The target was shikimate kinase from Paenibacillaceae.

Target sequence: MKGRNVVLIGPMGTGKSTVGKALAEKLGWTFIDTDAVIEKKAGATIPAIFAQQGEPAFRSLESETIVEALQGEQRIVSTGGGAVLAEQNRDAMKAGGFVVALRATEETIISRVGNDDNRPLLQGNAAERVRRLLEERKHAYDFADAMVDTTDKPVEDIVEWIASRLPGGEA

Starting minibinder: GLDLEAFKKMSVEEQIQEYFRRLQKYVKNPDRGMIDLIAMAEVIKDSEAFRKSPARKQFERAYRWLLSQ

All structures and binding outcomes here were computed, and none was measured.

## Round 1

L23Y, I35Y, A62M and L67F went in together. The binder's Leu23 lay against the target's Pro47, Ala62 grazed Pro47 and Ala51, and Leu67 met Arg129. Ile35 nestled among the target's Ile110, Val113, Gly114, Leu121 and Ala127.

The prediction placed this variant far below the starting design, and no reliable complex emerged. Four larger side chains may have crowded the interface.

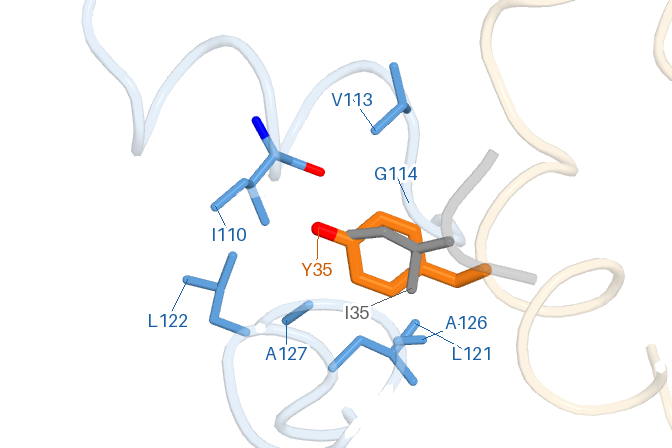
I35Y near the target's Ile110, Val113 and Leu121, with the old side chain gray, the new one orange and target residues blue. Dashes in these pictures mark polar contacts in a single prediction; a bond that most other predictions lack is treated as absent in the text.

## Round 2

Next came G1S, D31E, I38A and Q58S. Gly1 skimmed the target's Asp117 and Asn118, Asp31 hydrogen-bonded to the Gly13 backbone, Ile38 covered Ala126 and Arg129, and Gln58 touched Ala51.

The modelled hold was far looser, again without a trustworthy pose. Trimming Ile38 or lengthening Asp31 could have been responsible.

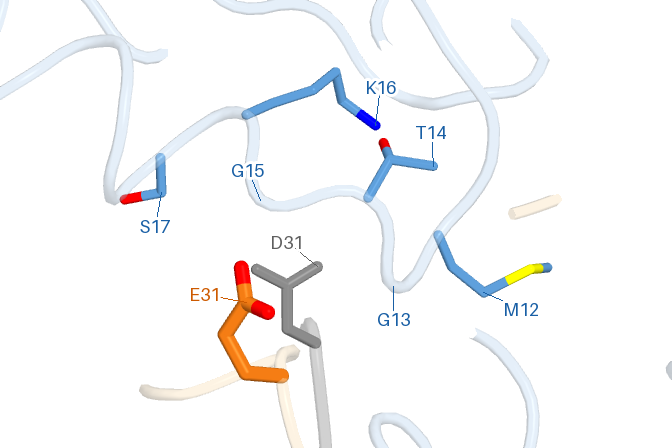
D31E beside the target's Gly13, Thr14 and Gly15.

## Round 3

P30F changed a proline that brushed the target's Met12, and L67V shortened the leucine against Arg129.

Predicted recognition was about equal to the starting design's, and neither swap was kept. Phe30 found no stable partner. Val67 still touched Arg129 without the backbone bond to Arg137, suggesting that bond was dispensable.

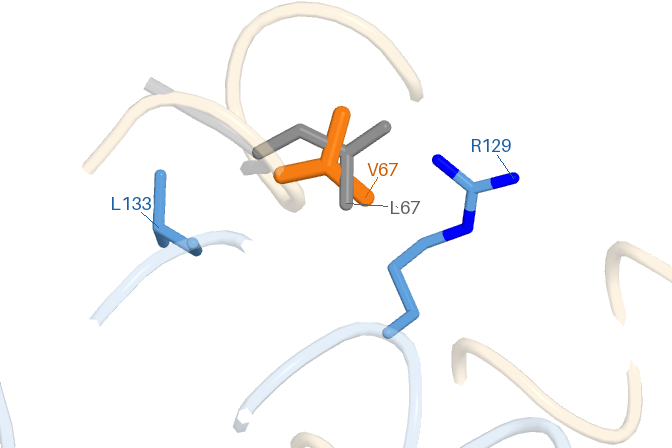
L67V with the target's Arg129 and Leu133.

## Round 4

V27L and R32Y replaced a valine resting on the target's Pro47 and an arginine lightly touching Arg112, Val113 and Asn115.

Predicted binding strength was lower. Leu27 added Thr45 and Tyr32 leaned on Arg112, but the binder's tail lost backbone bonds to Gly82 and Arg137, perhaps through a shift in seating.

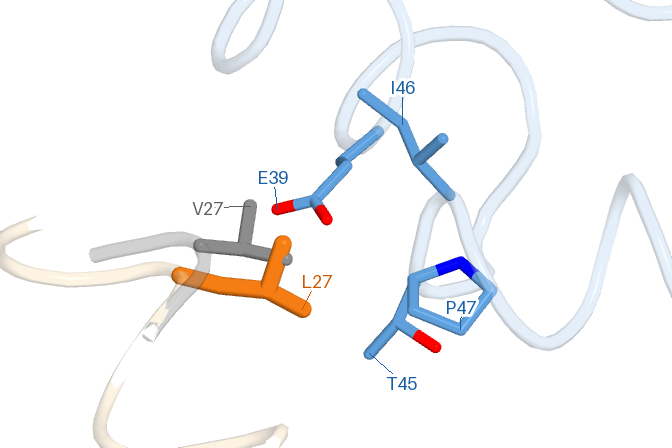
V27L near the target's Thr45, Ile46 and Pro47.

## Round 5

L2F and V27M altered Leu2, at the fringe of the target's Asn118 and Leu121, and Val27, on Pro47.

The calculation put the pair roughly level with the starting design, which stayed. Phe2 made a backbone bond to Asn118 and Met27 reached Ile46, gains possibly offset by lost contacts with Thr45, Phe58 and Arg137.

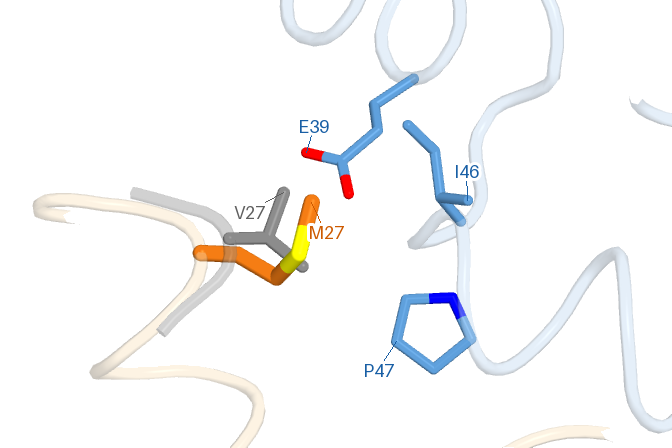
V27M beside the target's Ile46 and Pro47.

## Round 6

I38M replaced the isoleucine over the target's Ala126 and Arg129, while A62E put an acid where alanine had skirted Pro47 and Ala51.

The binder was predicted to hold far more loosely. Met38 extended to the target's Val130, and Glu62 pressed against Pro47 and Ala51. Confining a charge against that nonpolar patch may have been costly.

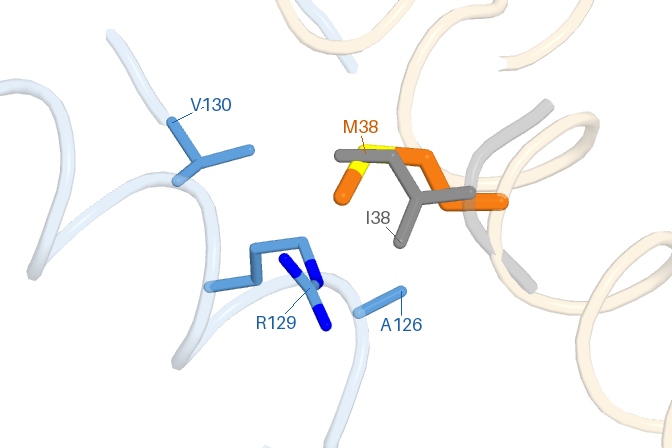
I38M with the target's Ala126, Arg129 and Val130.

## Round 7

L4K and E42P changed Leu4, which grazed the target's Leu121, and Glu42, which had no consistent partner.

Computed recognition was much poorer. Neither new residue engaged the target, and the binder's Ile35 and Ala39 both lost Leu121. Proline probably distorted their shared helix.

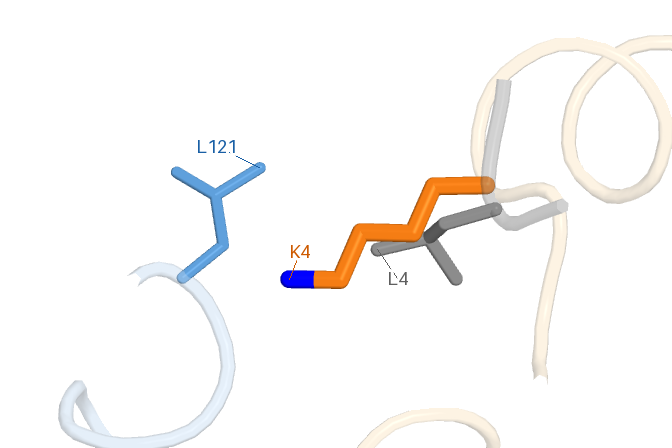
L4K near the target's Leu121.

## Round 8

This round combined G33R, D36N, A39R and E42K. Gly33 bonded backbone to backbone with the target's Val113, Asp36 hydrogen-bonded to Asn115 and Asn118, Ala39 touched Leu121, and Glu42 was unengaged.

Predicted affinity fell steeply. Arg33 kept the backbone bond and Arg39 added Ala126, but Asn36 lost both hydrogen bonds and Lys42 only brushed Asn125. So much added positive charge may have clashed with the target's nearby arginines.

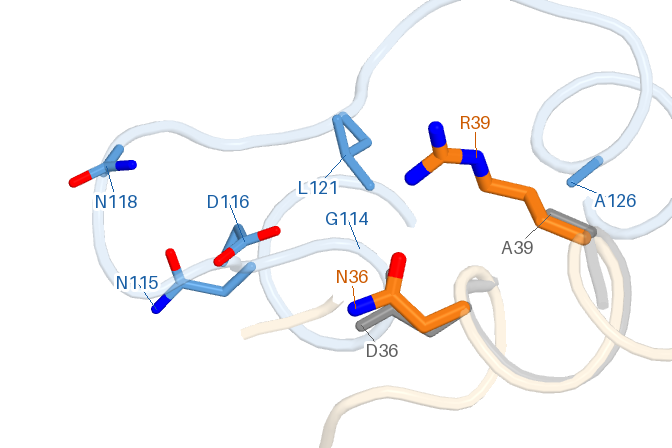
D36N and A39R near the target's Asn115, Asn118, Leu121 and Ala126.

## Round 9

A39S and L67Y added hydroxyl groups where Ala39 met the target's Leu121 and Leu67 met Arg129.

The prediction ranked them below the starting design. Both kept their partners, though the binder's Ile35 lost Ile110 and Ile38 lost Arg129. Serine may have suited the greasy Leu121 less well than alanine.

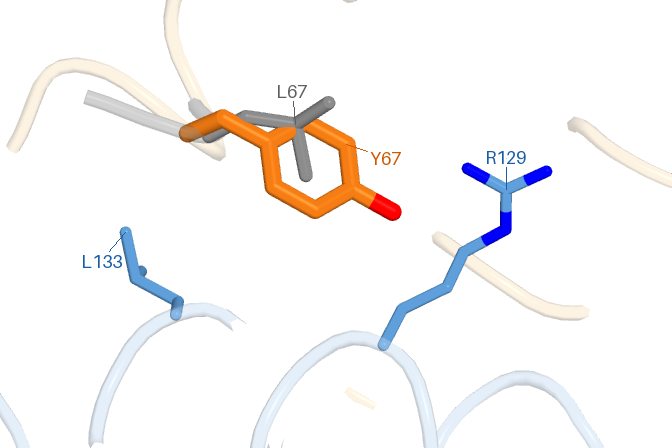
L67Y with the target's Arg129 and Leu133.

## Round 10

L2F, L23F, R32E and E42D followed. Leu2 lay at the edge of the target's Asn118 and Leu121, Leu23 rested on Pro47, Arg32 grazed Arg112, Val113 and Asn115, and Glu42 was free.

The expected hold was much looser, although Phe2 reached Leu121 and Asp42 formed a salt bridge with Arg129. Phe23 kept Pro47 while the binder's Val27 lost it, so the ring may have displaced its neighbour.

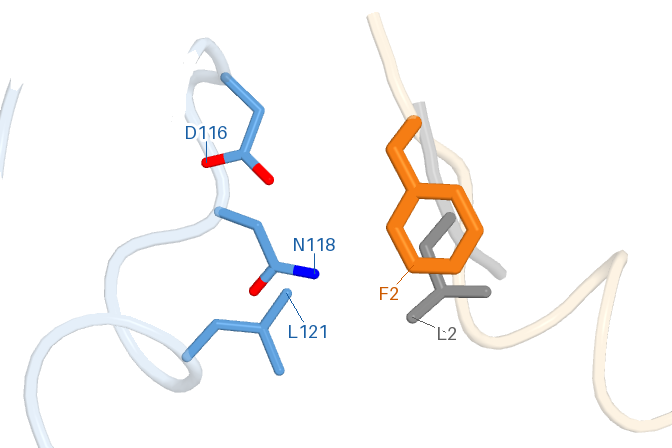
L2F near the target's Asn118 and Leu121.

## Round 11

M34Y and W65Y introduced two tyrosines. Met34 touched the target's Met12 and shared a backbone bond with Val113, while Trp65 lay against Ile46, Phe50 and Phe58.

Predicted recognition improved, and this became the working design. Tyr34 kept methionine's contacts and added Val130. Tyr65 retained Ile46 and Phe50, and the adjacent Arg64 gained a salt bridge to the target's Glu55. Fuller hydrophobic coverage at 34 and a smaller ring at 65 could both have helped.

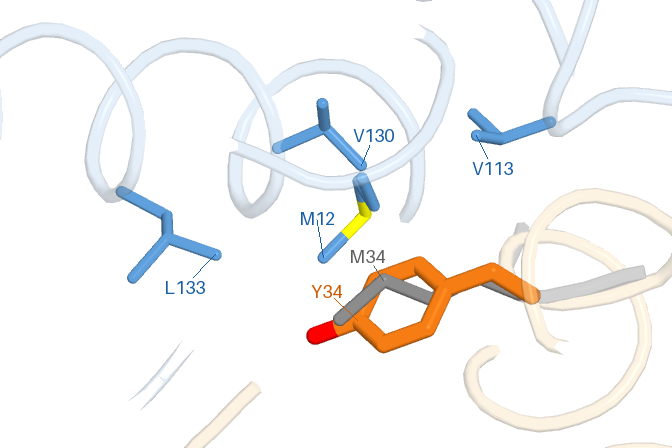
M34Y among the target's Met12, Val113 and Val130.

## Round 12

L4H and E42Q changed two marginal residues, Leu4 near the target's Leu121 and Glu42, by now skimming Asn125, Ala126 and Arg129.

Computed binding strength was about level with the working design, and both swaps were dropped. His4 just reached Leu122 and Gln42 just reached Asn125, probably too lightly to matter.

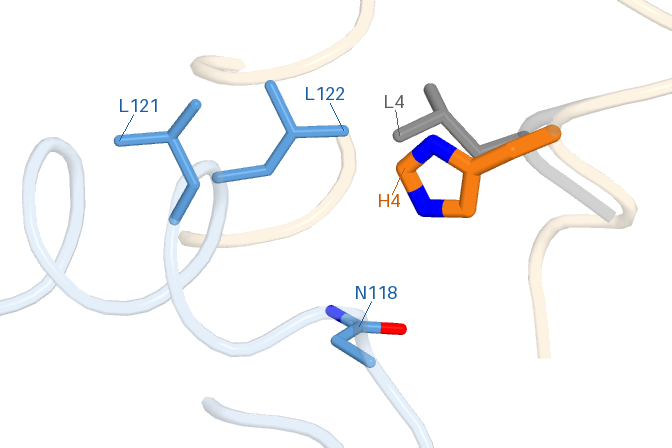
L4H near the target's Leu121 and Leu122.

## Round 13

L23F, V27I, R32Q and D36T came together. Leu23 touched the target's Pro47, and Val27 touched both Ile46 and Pro47. Arg32 now grazed Arg112 and Gly114, while Asp36 grazed Asn115, Asn118 and Leu121.

The calculation placed the variant far below the working design. Gln32 stayed peripheral and Thr36 hydrogen-bonded to Asp116, but Ile27 lost Pro47 and the binder's Lys28 lost its salt bridge to Glu39. Phe23, still on Pro47, may again have crowded its own helix.

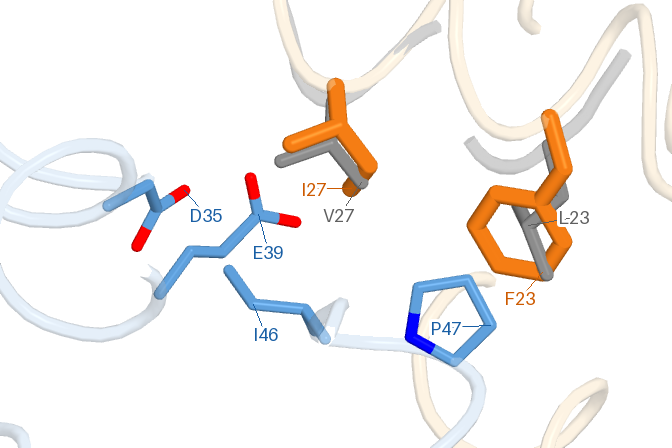
V27I and L23F near the target's Glu39, Ile46 and Pro47.

## Round 14

F20M and Q24E altered Phe20, on the target's Pro47, and Gln24, on Thr45.

The binder was predicted to hold more tightly, and both swaps joined the working design. Met20 kept Pro47. Glu24 touched both Thr45 and Pro47 and hydrogen-bonded to the threonine. A carboxylate is a strong acceptor, and flexible methionine may have eased its approach.

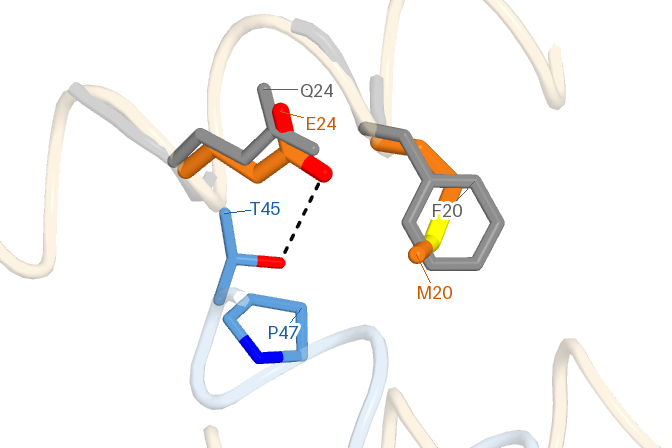
Q24E and F20M with the target's Thr45 and Pro47.

## Round 15

Y26F, I38Y, D46A and Q58G were combined. Tyr26 brushed the target's Met12, Ile38 covered Ala126 and Arg129, Asp46 had no lasting contact, and Gln58 rested on Ala51.

Modelled recognition improved, and all four were carried forward. Phe26 and Ala46 made no stable contact, and Gly58 only skimmed Ala51. Tyr38 spread across Asn125, Ala126 and Arg129, while the binder's Tyr34 gained a hydrogen bond to Arg129 and Glu42 gained one to Asn125. The broad ring at 38 was a plausible contributor, though never tested alone.

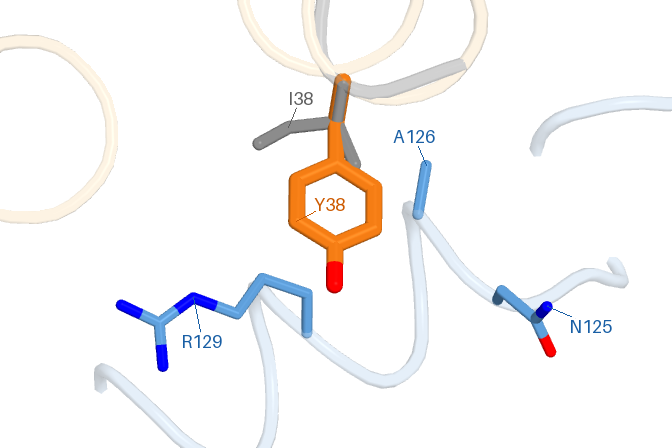
I38Y with the target's Asn125, Ala126 and Arg129.

## Round 16

R61V and Y65E replaced Arg61, which lay along the target's Phe50 and Ala51 and bonded to the Ala51 backbone, and Tyr65, which covered Ile46 and Phe50.

Predicted binding was far weaker than for the working design, with no dependable pose. Valine probably lacked arginine's reach, and glutamate likely made a poor partner for that hydrophobic patch.

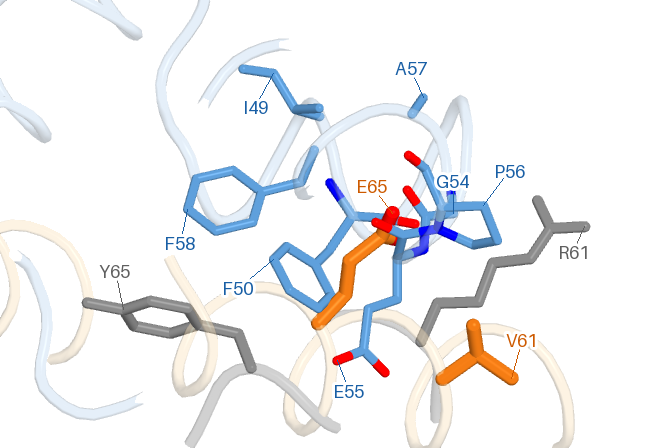
R61V and Y65E laid onto the earlier design's pose, near the target's Ile49, Phe50 and Phe58.

## The resulting design

The best design came from round 15 and carried F20M, Q24E, Y26F, M34Y, I38Y, D46A, Q58G and W65Y. Its interface was confidently modelled, and its predicted binding was far better than the start's.

Final sequence: GLDLEAFKKMSVEEQIQEYMRRLEKFVKNPDRGYIDLYAMAEVIKASEAFRKSPARKGFERAYRYLLSQ

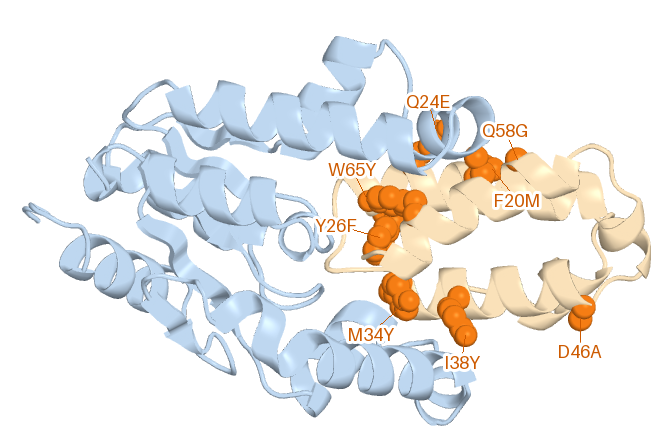
The whole final complex, with the target pale blue, the binder pale orange and side chains that differ from the start as orange spheres.

## What the target wants

The predictions favored backbone bonds from binder residues 33 to 35 to the target's Val113, with Ile35 and a small Ala39 against Leu121 and Asp31 bonding to the glycine-rich loop at Gly13. Tyrosines at 34 and 38 suited the surface around the target's Arg129.

Around the target's Ile46 and Pro47, they favored nonaromatic hydrophobic residues at binder positions 20, 23 and 27, flanked by Glu24 bonding to Thr45 and Lys28 pairing with Glu39. The target's Phe50 was best served by long Arg61 and aromatic Tyr65, with Arg64 reaching Glu55.

Because swaps always came in groups, the warnings are tentative. The predictions disfavored rings at binder position 23, larger residues at 62, an acid at 65, replacing Arg32 or Asp36, and proline or extra positive charge in the helix facing the target's Leu121.